Mutating a minibinder against an Erysipelotrichaceae prephenate dehydrogenase/arogenate dehydrogenase family protein

Target sequence: MKTAVIGSGSWGTALAQTLQDNGQDVIVYGVDDREIRDINENHKNSKYFGDIQLNPGLKATTDINAVRDADVVVLAVPSIAIEPIVREVDAILEKPAVFVNVAKGSHPVTNER

Starting 63-residue binder: MRFYDIEPAPDAEAGDRFVIYERTPDGERYPLSYVDDDPEPDEGARAARRVARALLRLRRRLA

A model of the two together, with the target as the first chain:
């Protein structure tokens, strides 16, 4: 079972790592190439977590097509982004997937930038 | 498409539990369970439950 986590911010990264540590096959989708390379190459998300070491098996991508074969799509983006991203992902999925929205109830999408 | 929302339980004294909602195509939603329940063998509900358990674990680490 493949899980795609949409959003490479602090919440998306932390949730993706927790899911992977629990035995899920996880890919993180994000739009910021620096963040994605930091996860893949350094096993860090320095913008949000500094020098904290992420699971070296955690993979990330800026290519939304990498989520085409996902069984589960977790939405860890701001609430305003949910509808557009669901449309985009739904348009490329190879098979029906389960969408799980955690954006509203997990952490305030706030000015922590 | 099966669509679920996971939100903190509305009762602040519910011990930081999450509620899983299933969303209909019309945008309405129905509560299924708290994260600790396992009412159905539905594959979609099981996936949502796994995500909810991960959220609970994260929330407890941050507390």
């Amino acid at each position: 079972m493949k899980t795609a986590v949409i959003g490479s911010g602090s919440w998306g990264t932390a949730l993706a790592q927790t899911l992977q540590d629990n035995g899920q096959d996880v890919i993180v989708y994000g739009v910021d190439d620096r963040e994605i390379r930091d996860i893949n190459e350094n096993h860090k998300n320095s913008k949000y977590f500094g020098d904290i070491q992420l699971n070296p098996g955690l993979k990330a991508t800026t290519d939304i097509n990498a989520v085409r074969d996902a069984d589960v799509v977790v939405l860890a983006v701001p609430s305003i982004a949910i509808e557009p991203i669901v449309r985009e992902v739904d348009a490329i999925l190879e098979k029906p997937a389960v969408f799980v929205n955690v954006a509203k109830g997990s952490h305030p999408v706030t000015n922590e930038r | 498409m099966r669509f679920y929302d996971i939100e903190p339980a509305p009762d602040a004294e519910a011990g930081d539990r999450f509620v899983i909602y299933e969303r209909t195509p019309d945008g309405e939603r129905y509560p299924l369970s708290y994260v600790d329940d396992d009412p159905e063998p539905d594959e979609g509900a099981r996936a949502a439950r796994r995500v909810a358990r991960a959220l609970l674990r994260l929330r407890r680490r941050l507390a």

All structures and outcomes here are computed predictions, and none has been confirmed by experiment.

Step 1. If F3D/I6R is applied to the starting binder, predicted binding drops sharply. Both positions lie in the binder's first strand, where Phe3 rests against the target's Leu75, Val86, Phe99 and Asn101, and Ile6 against its Val100 and Val102. The variant cannot be placed reliably, probably because charges suit this largely nonpolar surface poorly.

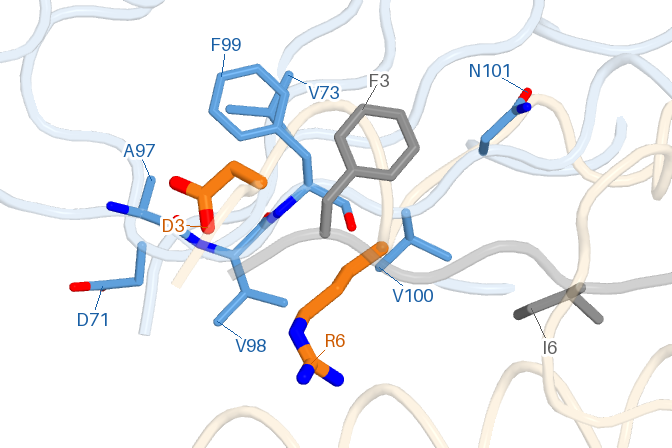
F3D/I6R overlaid on the earlier pose near the target's Phe99, Val100 and Asn101, with old side chains gray, new ones orange and target residues blue. Only one of the repeated predictions is pictured each time, with dashes for its possible hydrogen bonds; the description keeps to bonds found in a majority of the models.

Step 2. For the binder carrying Y4F/R49Y, predicted association is favored over the starting design. Like the tyrosine before it, Phe4 touches the target's Val98 and forms backbone hydrogen bonds with its Phe99 and Asn101. Position 49, in the binder's helix, stays clear of the target, and binder Arg2 loses Val98. These contacts do not explain the gain. Both mutations carry forward.

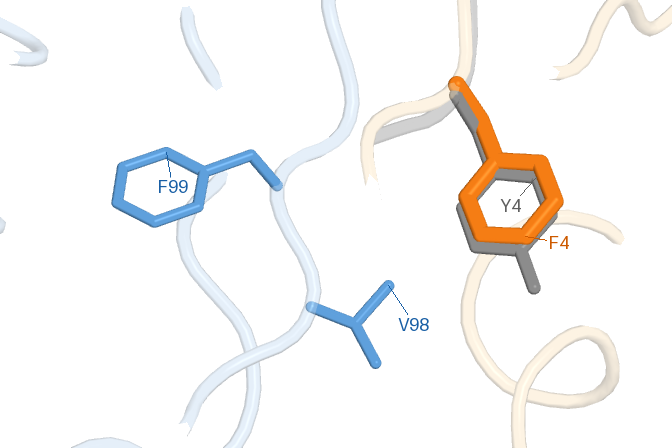
Y4F beside the target's Val98 and Phe99.

Step 3. Against the target, E28R/A45V makes for an essentially unchanged binder in the prediction. Neither position, in the third strand and the helix respectively, holds a lasting contact before or after. Binder Arg50 gains a hydrogen bond to the target's Gln24 without evident benefit, and the pair is not kept.

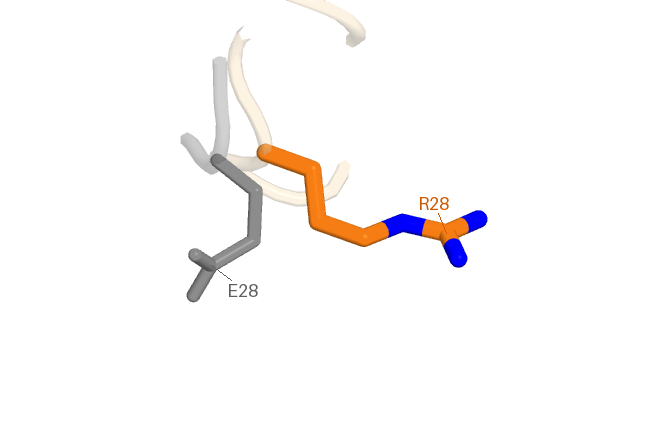
E28R, with no target residue close enough to draw.

Step 4. A47E/A48M, at neighboring helix positions, is predicted to impair binding. Binder Ala47 sits against the target's Val72, whereas Glu47 meets the target's Met1 instead. Ala48 grazes the target's Val100, but Met48 finds no stable contact. Binder Val51 also loses Val100, and Pro8 loses Gly105, suggesting that the added charge or bulk unsettles the fit. Both alanines stay.

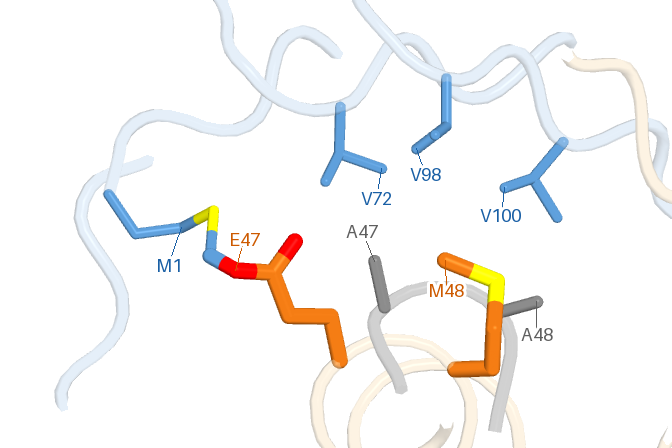
A47E/A48M near the target's Met1, Val72, Val98 and Val100.

Step 5. If the binder is given E7W/V51K, it will likely bind far worse. Glu7, in the first strand, lies against the target's Lys104, while Val51 in the helix nestles against the target's Val74 and Val100. No trustworthy complex emerges. Burying a lysine among valines is a plausible cause, though the tryptophan may contribute. Neither is kept.

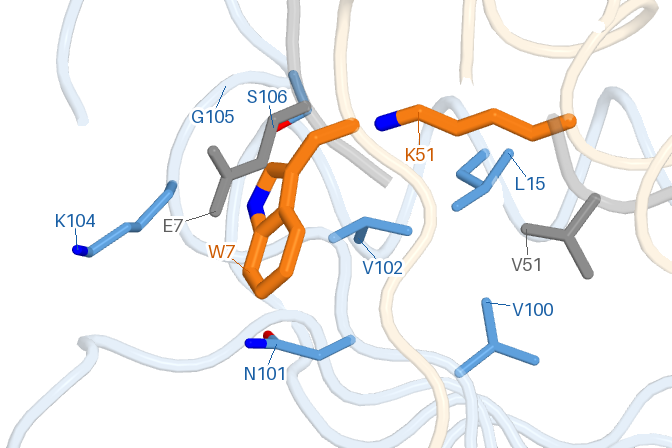
E7W/V51K overlaid on the earlier pose near the target's Leu15, Val100, Val102 and Lys104.

Step 6. With D5R/A48R in place, predicted binding falls steeply. Binder Asp5 had hydrogen-bonded to the target's Asn101, and Ala48 had just reached its Val100. The binding mode becomes uncertain, so the new contacts are unknown. A long, charged arginine may not fit the space at 48, but the two mutations cannot be separated, and both are dropped.

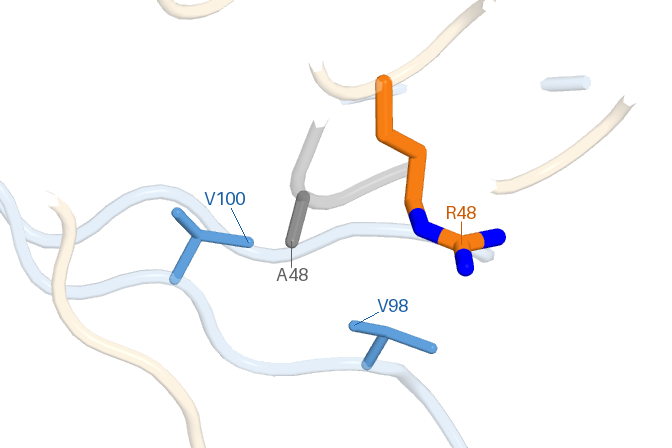
A48R overlaid on the earlier pose near the target's Val98 and Val100.

Step 7. If D5Y/A54W is applied, predicted binding stays flat. Binder Tyr5 leans on the target's Asn101 in place of a hydrogen bond, and Trp54 adds Asn22 to the alanine's partners, Thr18 and Leu19. The binder gains contacts with Ala103 and Ser106, but its Ile6 loses Val102, Ala47 loses Val72, and Arg57 loses its hydrogen bond to Asn22. Gains and losses appear to cancel, and the best design so far stands.

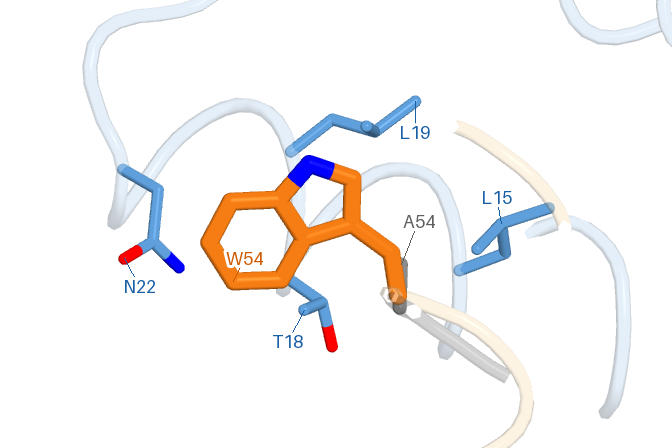
A54W beside the target's Leu15, Thr18, Leu19 and Asn22.

Step 8. For the binder carrying D5N/L55E, predicted association is strongly disfavored. Binder Leu55 fills a hydrophobic patch formed by the target's Trp11, Leu15 and Val102, of which Glu55 retains only Trp11. Asn5 hardly reaches the target's Asn101, while binder Pro8 loses Gly105 and Leu62 loses Trp11. Since step 7 tolerates losing the Asp5 hydrogen bond, the charge at 55 is the likelier cause. The pair is discarded.

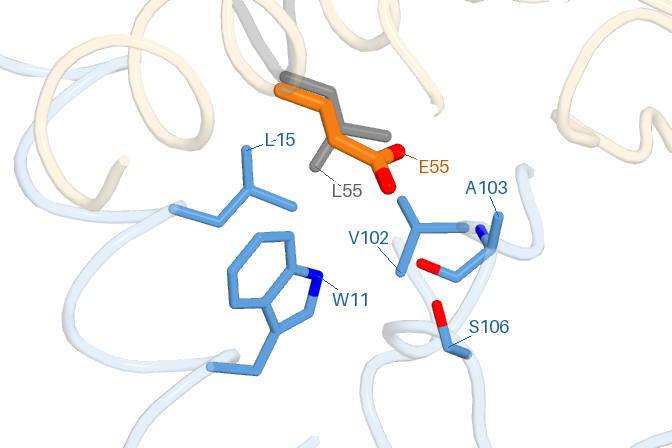
L55E among the target's Trp11, Leu15 and Val102.

Step 9. Against the target, G44D/A47L makes for a better predicted binder. In the helix, Asp44 rests on the target's Val98, which glycine only brushed. Leu47 keeps the alanine's contact with Val72 and adds the target's Met1 and Val98, although binder Leu62 leaves Trp11. Fuller coverage of these nonpolar residues may explain the gain, and both mutations carry forward.

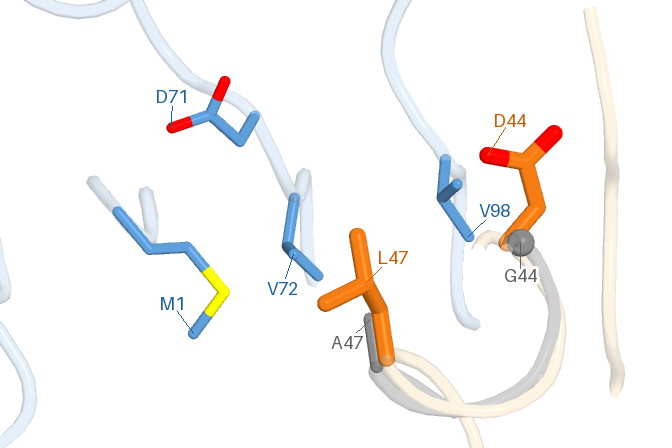
G44D/A47L against the target's Met1, Asp71, Val72 and Val98.

Step 10. D38E/A45V is predicted to weaken binding. Neither loop position 38 nor helix position 45 engages the target, before or after, yet binder Leu47 loses the target's Val98. The effect is presumably indirect, and the contacts leave its origin unclear. Neither mutation is kept.

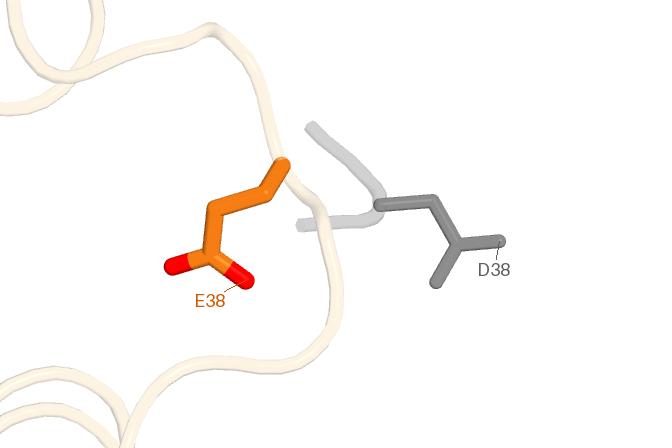
D38E, with the old binder overlaid on the new pose and no target residue close enough to draw.

Step 11. If the binder is given A48S/R50A, it will likely bind much worse. Ser48 skims the target's Val100 just as alanine does. Arg50 lies against the target's Met1, a contact Ala50 gives up for a faint touch on Leu19. Losing the long side chain or placing a hydroxyl near valine could each be costly, and both are set aside.

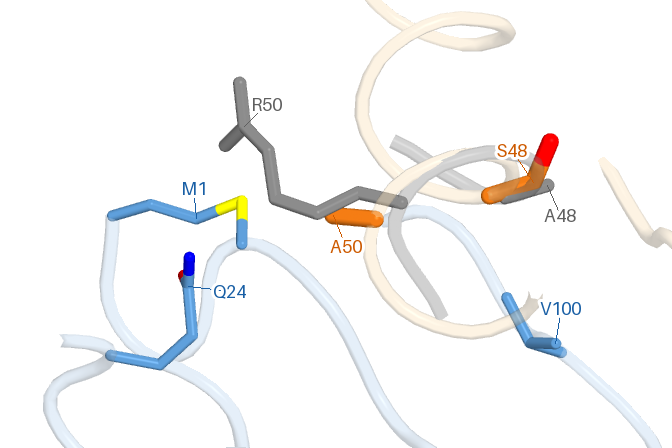
A48S/R50A near the target's Met1, Gln24 and Val100.

Step 12. With V51I/A54S in place, predicted binding stays level. Binder Ile51 keeps the target's Val74 and Val100 and also reaches Leu19 and Val72. Ser54 touches Leu19 as alanine does, and binder Arg61 gains a hydrogen bond to the target's Thr18. The site seems to accept a larger nonpolar residue at 51, but the pair brings no advantage and is not kept.

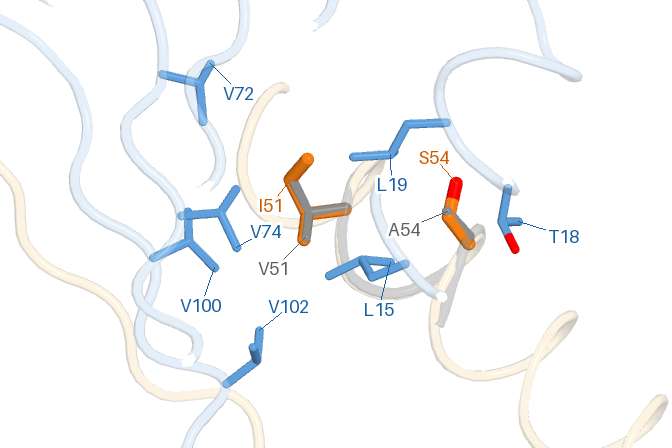
V51I/A54S near the target's Thr18, Leu19, Val72, Val74 and Val100.

Step 13. If E7L/A54E is applied, predicted binding holds steady. Binder position 7 trades the target's Lys104 for a glancing contact with Ser106. Glu54 extends beyond Leu19 to Thr18 and hydrogen-bonds to Asn22, while binder Arg57 loses its own bond to Asn22. One polar partner seems simply to replace another, and the best design so far is unchanged.

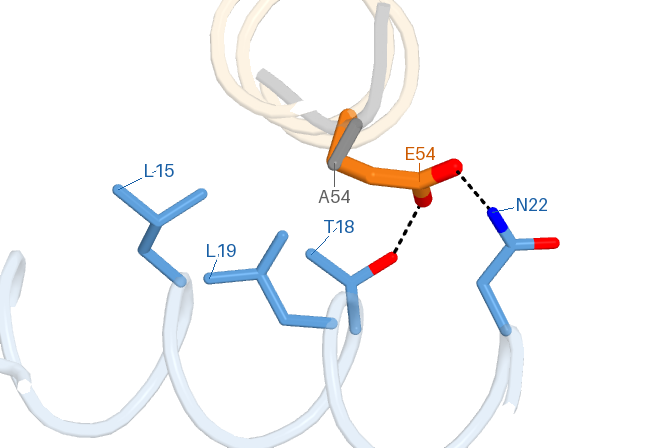
A54E beside the target's Leu15, Thr18, Leu19 and Asn22.

Step 14. For the binder carrying F3M/L55V, predicted association is favored over the best design so far. Met3 keeps the target's Phe99 but gives up Leu75 and Asn101, while Val55 retains Trp11, Leu15 and Val102. Binder Glu7 gains a salt bridge with Lys104, Pro8 shifts from Gly105 to Lys104, and Arg59 settles on Trp11. The Asp5 hydrogen bond and Leu47's contact with Val98 disappear. The smaller side chains may let the binder seat differently, and both carry forward.

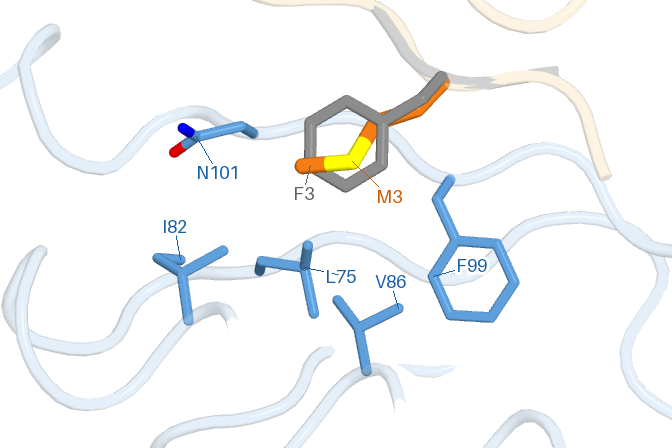
F3M near the target's Leu75, Ile82, Val86, Phe99 and Asn101.

Step 15. Against the target, M3F/R50M makes for a comparable predicted binder. Phe3 again spans the target's Leu75, Val86, Phe99 and Asn101, and Met50 rests on the target's Met1 and Gln24, which arginine now only grazes. Binder Asp5 and Arg57 recover their hydrogen bonds, and Leu47 regains Val98. This hints that Val55 matters more than Met3 in step 14, though Met50 clouds the comparison. The pair is not kept.

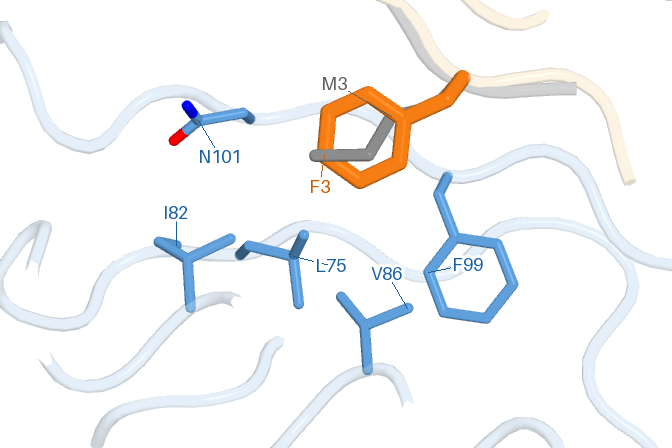
M3F near the target's Leu75, Ile82, Val86, Phe99 and Asn101.

Step 16. L58F/R59M, late in the helix, is predicted to impair binding. Binder Phe58 keeps the target's Trp11 and Ala14 but exchanges Leu15 for Thr18 and Pro108. Met59 touches Trp11 and Pro108 but cannot make arginine's hydrogen bond to the Gly105 backbone. Binder Pro8 also loses Lys104, and Val55 loses Val102. Either the ring's bulk or the missing bond may be responsible, and neither mutation is kept.

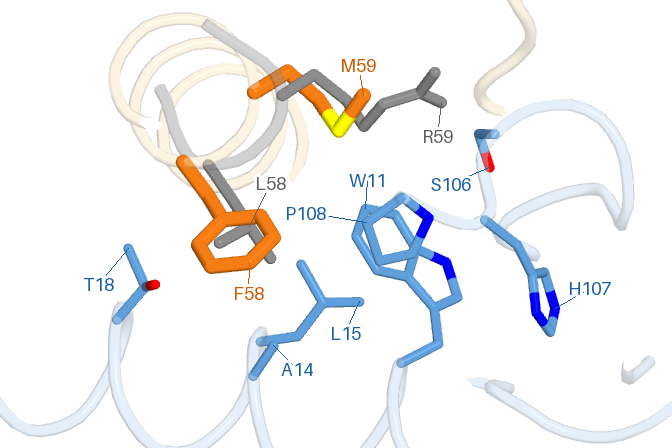
L58F/R59M near the target's Trp11, Ala14, Leu15, Thr18 and Pro108.

The best design overall comes from step 14 and carries F3M/Y4F/G44D/A47L/R49Y/L55V. It has a confidently modelled interface and is predicted to bind far better than the start.

Final sequence: MRMFDIEPAPDAEAGDRFVIYERTPDGERYPLSYVDDDPEPDEDARLAYRVARAVLRLRRRLA

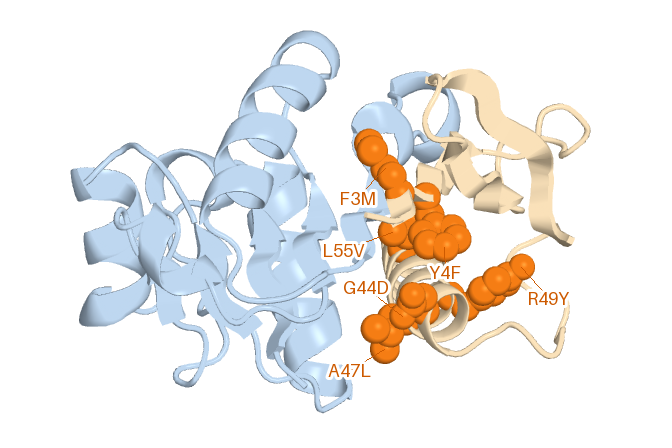
The whole final complex, with the target pale blue, the binder pale orange and side chains that differ from the start as orange spheres.

The predictions favor a binder that pairs its first strand with the target's Phe99 and Asn101 through the backbone of positions 2, 4 and 6, and lays a hydrophobic helix face alongside. The strand suits methionine or phenylalanine at 3, an aromatic at 4 and isoleucine at 6. The helix suits leucine at 47 against Val72, valine or isoleucine at 51 against Val74 and Val100, valine at 55 against Trp11, Leu15 and Val102, and leucine at 58. At the margins, the favored design has Glu7 pairing with Lys104, Asp44 on Val98 and Arg59 reaching the Gly105 backbone, while position 54 accepts varied side chains.

Because every mutation is tested in a pair, individual preferences remain inferences. The predictions argue against charges at binder positions 3, 6, 47, 51 and 55, replacing Ala48, shortening residue 50 to alanine, and combining a ring at 58 with the loss of Arg59.